# Mutating an antibody Fv against an HMA domain-containing protein

The target is an HMA domain-containing protein from Bacillaceae.

Target sequence: MNEITVSVAGMKGEDCIQRIESALLSLNGIERALADLKEETVTIVYDEEAVEVSAIMQTIEEAGYQPA

Starting Fv, numbered sequentially along each chain: VH: EVQLVQSGAEVKKPGASVKVSCKASGYIKNYDFSHWVRQAPGQGLEWIGGIYLIRGSTFYRRKFQGRVTMTADTSTSTVYMELSSLRSEDTAVYYCARSKSPSGELVYWGQGTLVTVSS VL: DVQVTQSPSSLSASVGDRVTITCRSSESLSSLGGKNYLSWYLHKPGKAPQLLIYEASNLESGVPDRFSGSGSGTDFTLTISSLQPEDFATYYCQQYFDDPHTFGQGTKVEIK

A model of the two together, with the target as the first chain:
């Protein structure tokens, strides 16, 4: 298991928490996803053998946000 | 395939409370946000609020704050909406709804529950 | 709160007509990632609402392709390219960009 924290532009309101977290949790290999509106970050705990960081980043983009 | 089945119609007096249930069947992997929408006779659709099931966070339209409570029982795949201090203008069909994607568009709808508040 | 306003409030049209309904939002519904959180619903008396269009322009599965959505930001349009007898209904836009999620007041489409 690895943990990363990703800066995400465009996070506004509770809807973005729900959208980002539920999108990430639908990927195989994601154990936890925690969005933080104040910091504009998402912390992801994942199985590095099951999911690549590039898939995590793409999932955030497809949810309508901009990861840094 | 997802189905949302709501509890039956209710008749209430002003000042009472009503609790409507909405049970989901089928596989709902991306059902993290459950919504309630109503339509009073001759009126349009009105969003009441929702519950984000992962965190248990609730979001209510201001006009309902203090009178509405939304809860969930994840073990039975059931969500509830309780509306208190009922008034005649609360007479409406109440729908539960869910999305099939994180974006939140409402794809799955319950059959509706008529709540009649008669003086 | 974000307000959405539909136009017209009602219309009457013949089978085969092209119908357009507009929805205007008081604030932009666009995310930085380019998604527009505006959906369109069809609602008939005695039935649950039916999703037609999501994210402003995506056609929901099973919805006939005579329905289309367009627009971005604050201005959105639902188009029915060739009105059918089963299309008489009330149509609603809904913004779901930010809570409280809000519906337009509805557009009643009547068919001769």
């Amino acid at each position: 298991m690895n943990e990363i924290t990703v800066s995400v532009a465009g996070m506004k309101g509770e809807d973005c928490i729900q959208r980002i977290e539920s999108a990430l949790l639908s990927l195989n290999g994601i154990e936890r996803a925690l969005a933080d509106l104040k910091e504009e970050t998402v912390t992801i705990v994942y199985d590095e053998e099951a999911v690549e960081v590039s898939a995590i980043m793409q999932t955030i983009e497809e949810a309508g946000y901009q990861p840094a | 395939e997802v189905q949302l089945v709501q509890s039956g119609a209710e008749v209430k007096k002003p000042g009472a409370s009503v609790k409507v249930s909405c049970k989901a069947s089928g596989y709902i992997k991306n059902y993290d946000f459950s919504h309630w929408v109503r339509q009073a006779p001759g009126q349009g659709l009105e969003w009441i609020g929702g519950i984000y099931l992962i965190r248990g966070s609730t979001f209510y339209r201001r006009k309902f704050q203090g009178r509405v409570t939304m809860t969930a029982d994840t073990s039975t795949s059931t969500v509830y909406m309780e509306l208190s201090s009922l008034r005649s203008e609360d007479t409406a069909v109440y729908y539960c709804a869910r999305s099939k994607s994180p974006s939140g568009e409402l794809v799955y709808w319950g059959q509706g529950t008529l709540v009649t508040v008669s003086s | 709160d974000v307000q959405v306003t539909q136009s017209p409030s009602s219309l009457s049209a013949s089978v085969g007509d092209r119908v357009t309904i507009t929805c205007r939002s008081s604030e932009s519904l666009s995310s930085l990632g380019g998604k527009n959180y505006l959906s369109w619903y069809l609602h008939k008396p005695g039935k649950a609402p039916q999703l037609l269009i999501y994210e402003a322009s995506n056609l929901e599965s099973g919805v006939p392709d005579r329905f289309s959505g367009s627009g971005s930001g604050t201005d959105f349009t639902l188009t029915i390219s060739s009105l059918q007898p089963e299309d008489f209904a009330t149509y609603y836009c809904q913004q779901y960009f930010d809570d409280p999620h809000t519906f337009g007041q509805g557009t009643k489409v009547e068919i001769k």

All structures and effects on binding here are computed predictions, plausible but unmeasured.

## Round 1: light-chain glycine 33 to serine and histidine 101 to leucine

Modelling places this pair below the starting design, which remains the current lead. Light-chain Gly33 makes a backbone-to-backbone hydrogen bond with target Gly64, and light-chain His101 bonds to target Asp15. Serine may strain the loop, and leucine's side chain cannot hydrogen-bond, but the variant has no reliable pose to confirm either explanation.

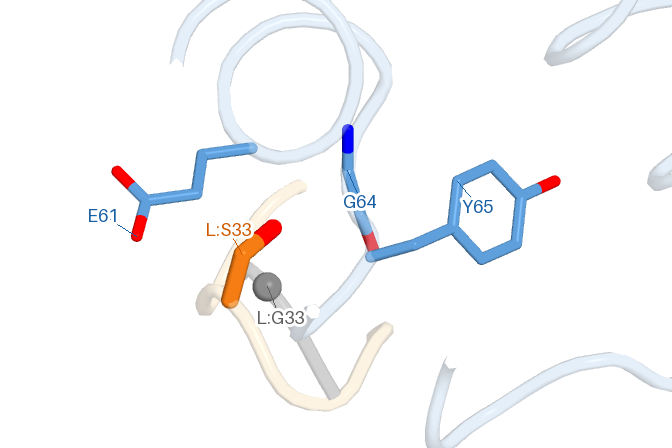
Light-chain glycine 33 (gray) to serine (orange), overlaid on the earlier pose, with target Glu61, Gly64 and Tyr65 (blue). Each close-up shows one of several predicted models, with close polar atoms joined by dashes; a bond that most other predictions lack is treated as absent in the text.

## Round 2: light-chain tyrosine 37 to phenylalanine

Next to the current lead, this variant is predicted to bind better, and it takes over. The ring still rests against target Arg19, though removing the hydroxyl ends a hydrogen bond to target Ala63's backbone. Heavy-chain Tyr31 gains contacts with target Ser22 and Ser26, while light-chain Phe97 loses its backbone bond to target Arg19. The ring appears to matter more than the hydroxyl.

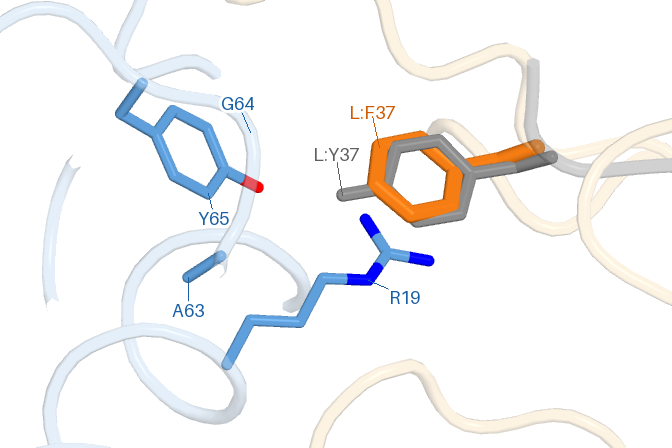
Light-chain tyrosine 37 to phenylalanine, with target Arg19 and Ala63.

## Round 3: heavy-chain glutamate 105 to tyrosine

Predicted affinity falls sharply, so glutamate stays. This CDR-H3 residue has no stable target contact, and the variant cannot be placed with confidence, leaving the loss unexplained.

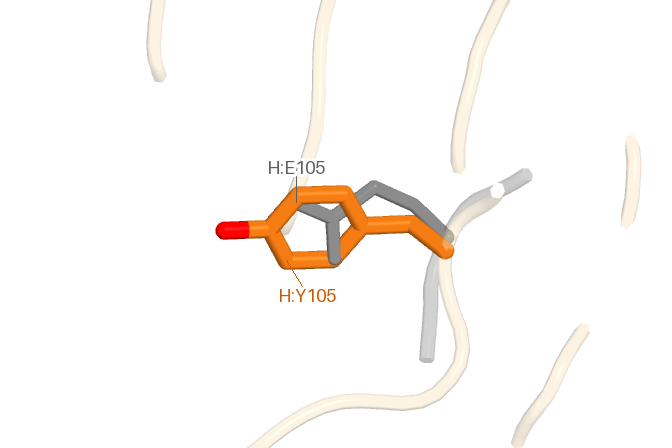
Heavy-chain glutamate 105 to tyrosine, with no target residue near enough to draw.

## Round 4: heavy-chain serine 103 to asparagine and light-chain phenylalanine 97 to isoleucine

For modelled binding, this pair is highly detrimental and is dropped. Heavy-chain Ser103 bonds through its backbone to target Arg19, while light-chain Phe97 only grazes target Asp15 and Arg19. A larger residue might disturb that backbone bond, but the new pose is too uncertain to tell.

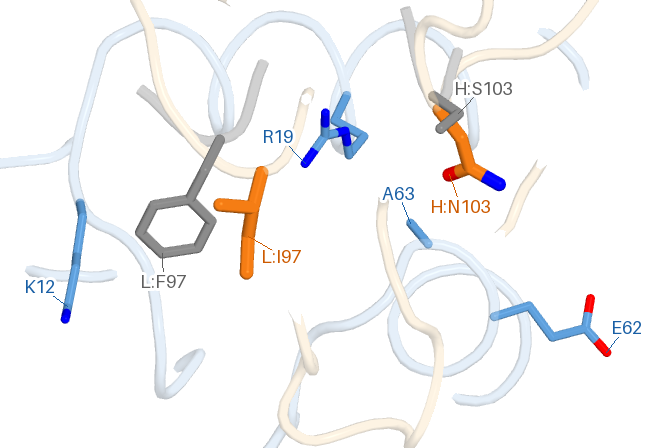
Heavy-chain serine 103 to asparagine and light-chain phenylalanine 97 to isoleucine, with target Lys12, Arg19, Glu62 and Ala63.

## Round 5: heavy-chain proline 102 to phenylalanine

This mutation is expected to weaken binding and is not kept. Proline lies against target Arg19, Ser22 and Ala23 on a helix. Phenylalanine retains these contacts and reaches target Ala63, but heavy-chain Tyr31 leaves target Ser26. Proline's restraint on the loop may be worth more than extra contact.

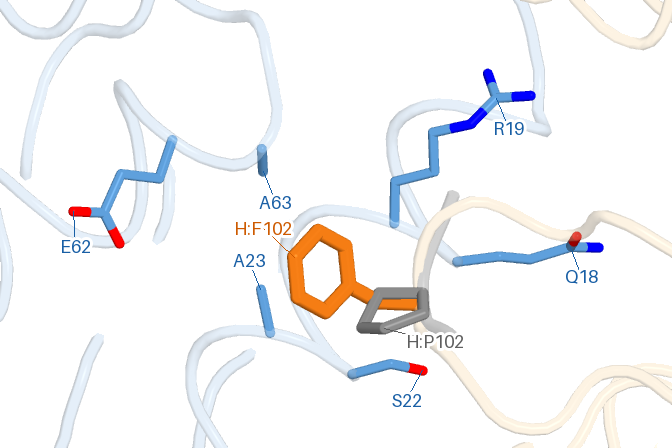
Heavy-chain proline 102 to phenylalanine, with target Arg19, Ser22, Ala23 and Ala63.

## Round 6: heavy-chain serine 57 to aspartate

The prediction puts this variant below the current lead, so serine stays. Neither residue holds a target contact, although light-chain Phe97 regains its backbone bond to target Arg19. The contacts do not explain the decline; repulsion from nearby target Glu14 is one possibility.

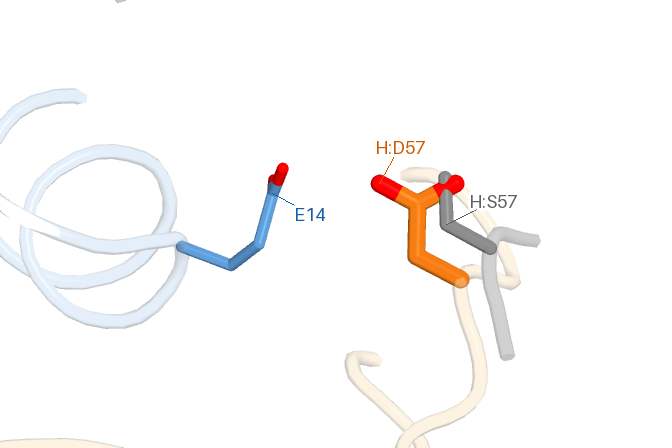
Heavy-chain serine 57 to aspartate, with target Glu14.

## Round 7: heavy-chain aspartate 32 to asparagine and serine 99 to asparagine

This variant is modelled to bind better and becomes the current lead. Neither original residue steadily touches the target. Heavy-chain Asn32 now meets and hydrogen-bonds to target Ser22, which loses its bond to heavy-chain Tyr31's backbone. Heavy-chain Asn99 makes no lasting contact. A neutral amide plausibly suits the target's serine, though either mutation could contribute.

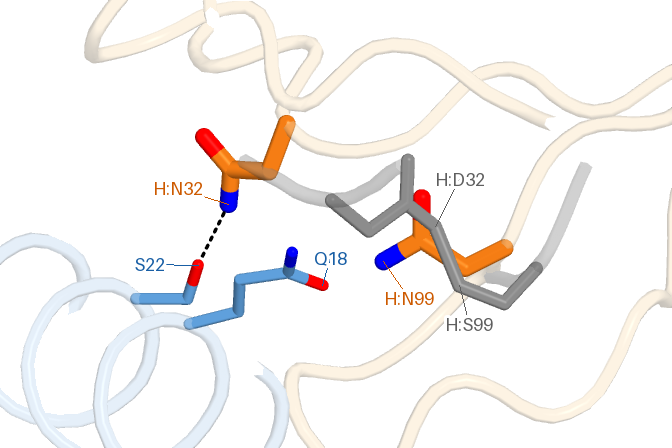
Heavy-chain aspartate 32 and serine 99 to asparagine, with target Gln18 and Ser22.

## Round 8: heavy-chain proline 102 to valine and light-chain leucine 32 to tyrosine

Computed affinity drops steeply, and the pair is discarded. Valine preserves proline's packing against target Ser22 and Ala23. Light-chain Leu32 covers target Ala9, Gly10 and Gln66 and bonds to the last through its backbone; tyrosine keeps only the first two contacts. Losing target Gln66 or loosening CDR-H3 could be responsible.

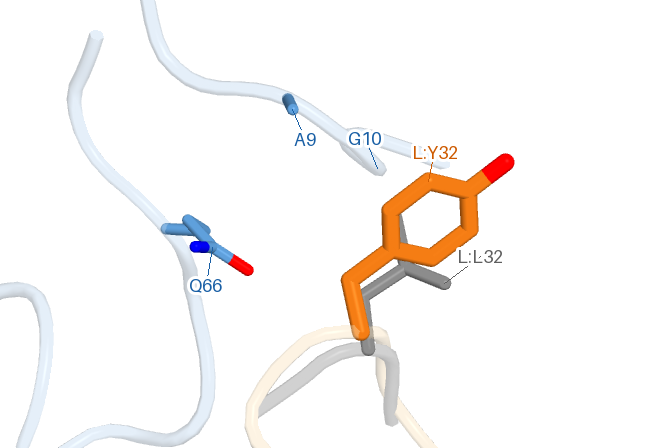
Light-chain leucine 32 to tyrosine, with target Ala9, Gly10 and Gln66.

## Round 9: heavy-chain phenylalanine 33 to leucine and light-chain aspartate 99 to leucine

For predicted binding, this pair is beneficial and is carried forward. Heavy-chain Leu33 keeps phenylalanine's contact with target Gln18 but not Ser22. Light-chain Leu99 preserves the backbone bond to target Asp15 and adds packing against target Glu14. Meanwhile, target Gln18 gains a bond to heavy-chain Pro102's backbone and loses contact with heavy-chain Phe59. Removing a negative charge beside two target acids probably helps, but neither mutation is tested alone.

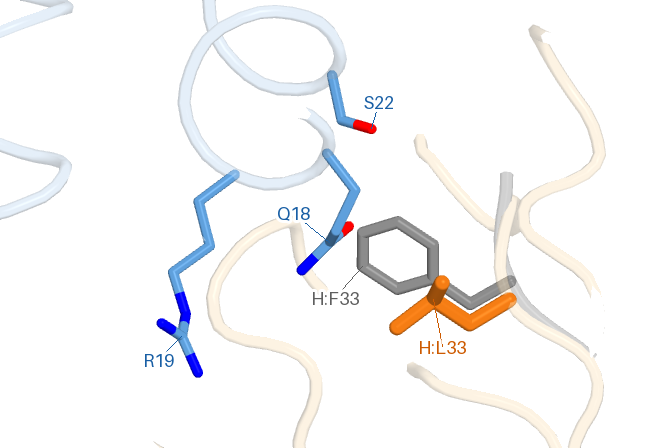
Heavy-chain phenylalanine 33 to leucine, with target Gln18, Arg19 and Ser22.

## Round 10: heavy-chain serine 101 to alanine and light-chain leucine 32 to tyrosine

These mutations are expected to weaken binding greatly, and neither is kept. Serine has no steady contact, and alanine merely brushes target Ser22, but neighbouring heavy-chain Pro102 loses its hold on target Gln18 and Ser22. Tyrosine retains leucine's packing yet again lacks the backbone bond to target Gln66, suggesting that a ring fits poorly here.

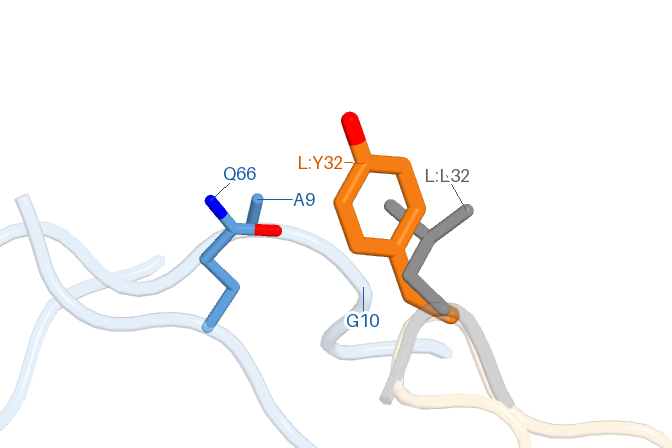
Light-chain leucine 32 to tyrosine, with target Ala9, Gly10 and Gln66.

## Round 11: heavy-chain serine 101 to alanine and proline 102 to valine

Modelling ranks this pair far below the current lead, which stands. Alanine gains a backbone bond to target Ser22, but valine touches only target Ala23, giving up proline's bond to target Gln18 and its packing against target Ser22. The original serine and proline may shape the loop to fit this helix.

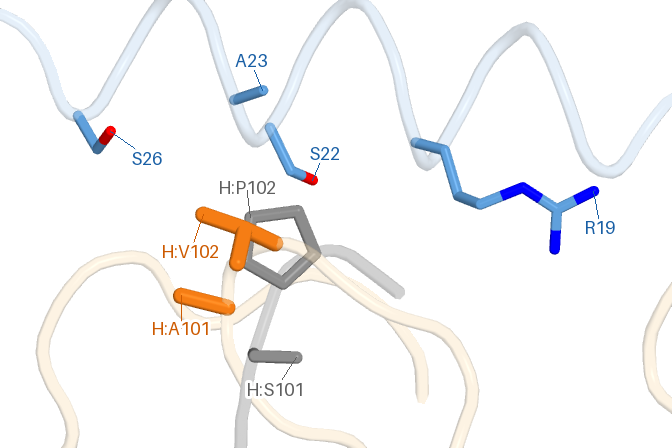
Heavy-chain serine 101 to alanine and proline 102 to valine, with target Arg19, Ser22, Ala23 and Ser26.

## Round 12: heavy-chain asparagine 32 to histidine and serine 101 to alanine

Next to the current lead, this variant is predicted to bind much worse and is set aside. Both new residues touch target Ser22, but asparagine's hydrogen bond to it disappears. Heavy-chain Pro102 again loses target Gln18 and Ser22. Packing seems a poor substitute for these polar contacts.

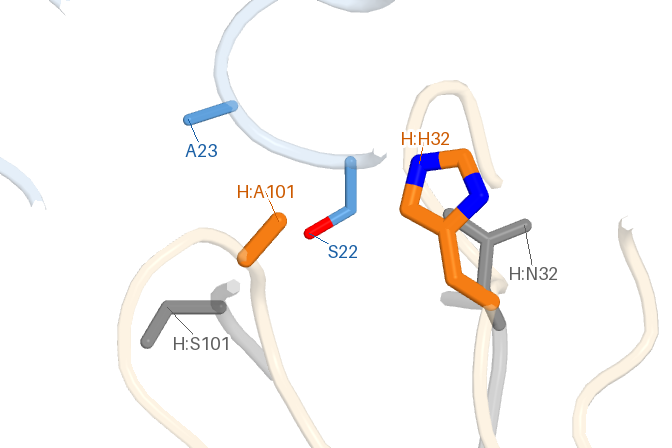
Heavy-chain asparagine 32 to histidine and serine 101 to alanine, with target Ser22 and Ala23.

## Round 13: heavy-chain lysine 29 to phenylalanine and asparagine 32 to histidine

Expected affinity falls a long way, so the current lead is unchanged. Lysine touches target Ser26 and bonds to its backbone, whereas phenylalanine, lacking a side-chain donor, finds no steady partner. Histidine only skims target Ser22, without asparagine's bond. Heavy-chain Leu33 and Pro102 also lose target Gln18, suggesting a wider disturbance.

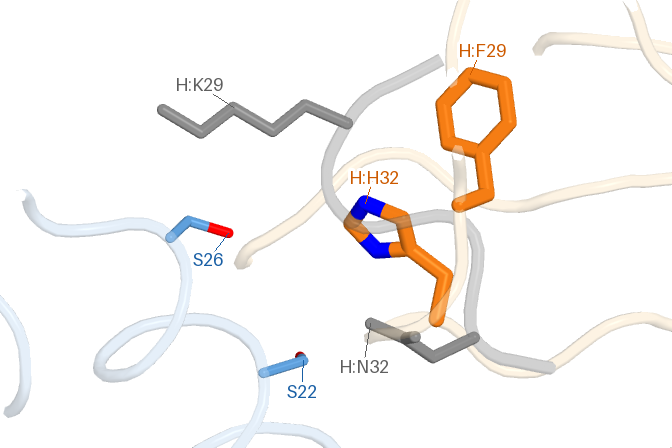
Heavy-chain lysine 29 to phenylalanine and asparagine 32 to histidine, with target Ser22 and Ser26.

## Round 14: heavy-chain tyrosine 52 to arginine and light-chain leucine 32 to histidine

For computed binding, this pair is strongly detrimental and is dropped. Tyrosine lies against target Gln18 and bonds to target Glu21. Arginine forms salt bridges with target Glu14 and Glu21, plus new hydrogen bonds. However, histidine loses leucine's contact with target Ala9 and backbone bond to target Gln66. Heavy-chain Asn32, Ile54 and Pro102 also lose interactions. These losses may outweigh the new charge pairs.

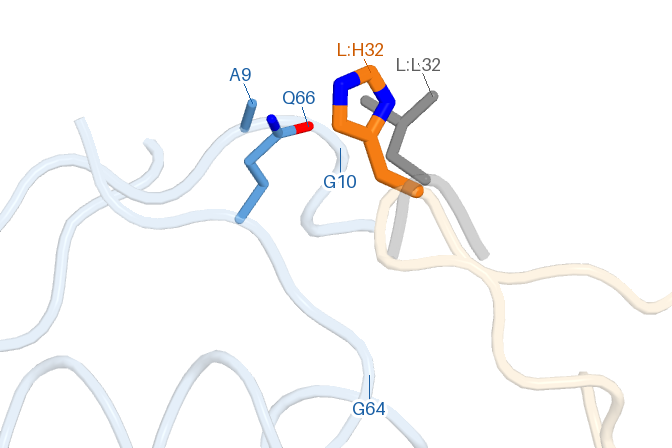
Light-chain leucine 32 to histidine, with target Ala9, Gly10, Gly64 and Gln66.

## Round 15: light-chain phenylalanine 37 to aspartate and aspartate 98 to asparagine

These mutations are expected to weaken binding severely and are not adopted. Light-chain Asp37 replaces ring packing against target Arg19 with a salt bridge, and light-chain Asn98 removes a like charge near target Asp15. Both look attractive, yet heavy-chain Asn32, Pro102 and Ser103 lose their hydrogen bonds to the target, even as heavy-chain Tyr31 gains contacts. Burying aspartate may cost more than the salt bridge returns.

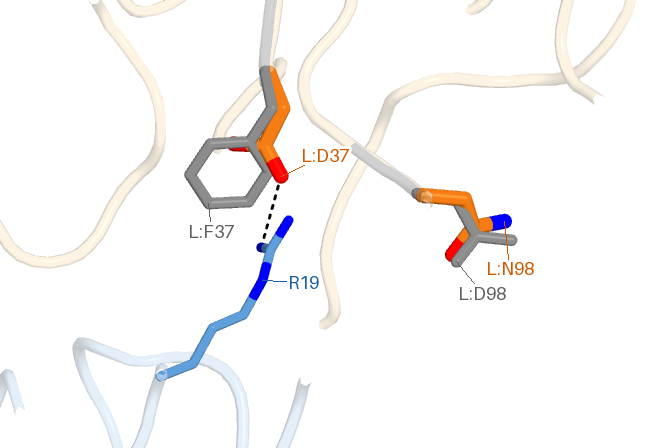
Light-chain phenylalanine 37 to aspartate and aspartate 98 to asparagine, with target Arg19 and the old binder overlaid on the new pose.

## The final design

The best design comes from round 9 and carries heavy-chain Asn32, Leu33 and Asn99 with light-chain Phe37 and Leu99. It is predicted to bind far better than the start, with moderate confidence in its interface.

Final sequence: VH: EVQLVQSGAEVKKPGASVKVSCKASGYIKNYNLSHWVRQAPGQGLEWIGGIYLIRGSTFYRRKFQGRVTMTADTSTSTVYMELSSLRSEDTAVYYCARNKSPSGELVYWGQGTLVTVSS VL: DVQVTQSPSSLSASVGDRVTITCRSSESLSSLGGKNFLSWYLHKPGKAPQLLIYEASNLESGVPDRFSGSGSGTDFTLTISSLQPEDFATYYCQQYFDLPHTFGQGTKVEIK

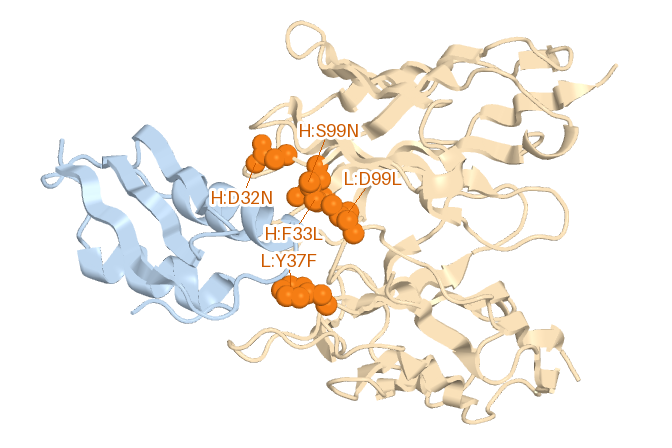
The final complex, with the target pale blue, the binder pale orange and the mutated side chains as orange spheres.

## What this target wants from a binder

Along the target helix, the predictions favor proline at heavy-chain 102, a neutral amide at heavy-chain 32 for target Ser22, and a donor such as heavy-chain Lys29 for target Ser26. Heavy-chain Leu33 and Tyr52 cover target Gln18, while heavy-chain Tyr52 and Arg55 engage target Glu21.

On the light chain, they favor phenylalanine at 37 against target Arg19, an uncharged residue at 99 beside target Glu14 and Asp15, and leucine at 32 against the target's loops. Only the phenylalanine gain is isolated; preferences drawn from paired mutations are less certain.

The predictions argue against replacing heavy-chain Pro102 or Glu105, adding an acid at heavy-chain 57 and, more tentatively, altering heavy-chain Ser101 or Ser103 or placing rings at position 32 of either chain. Avoid buying extra packing or salt bridges at the expense of the binder's backbone bonds to target Gln18 and Gln66.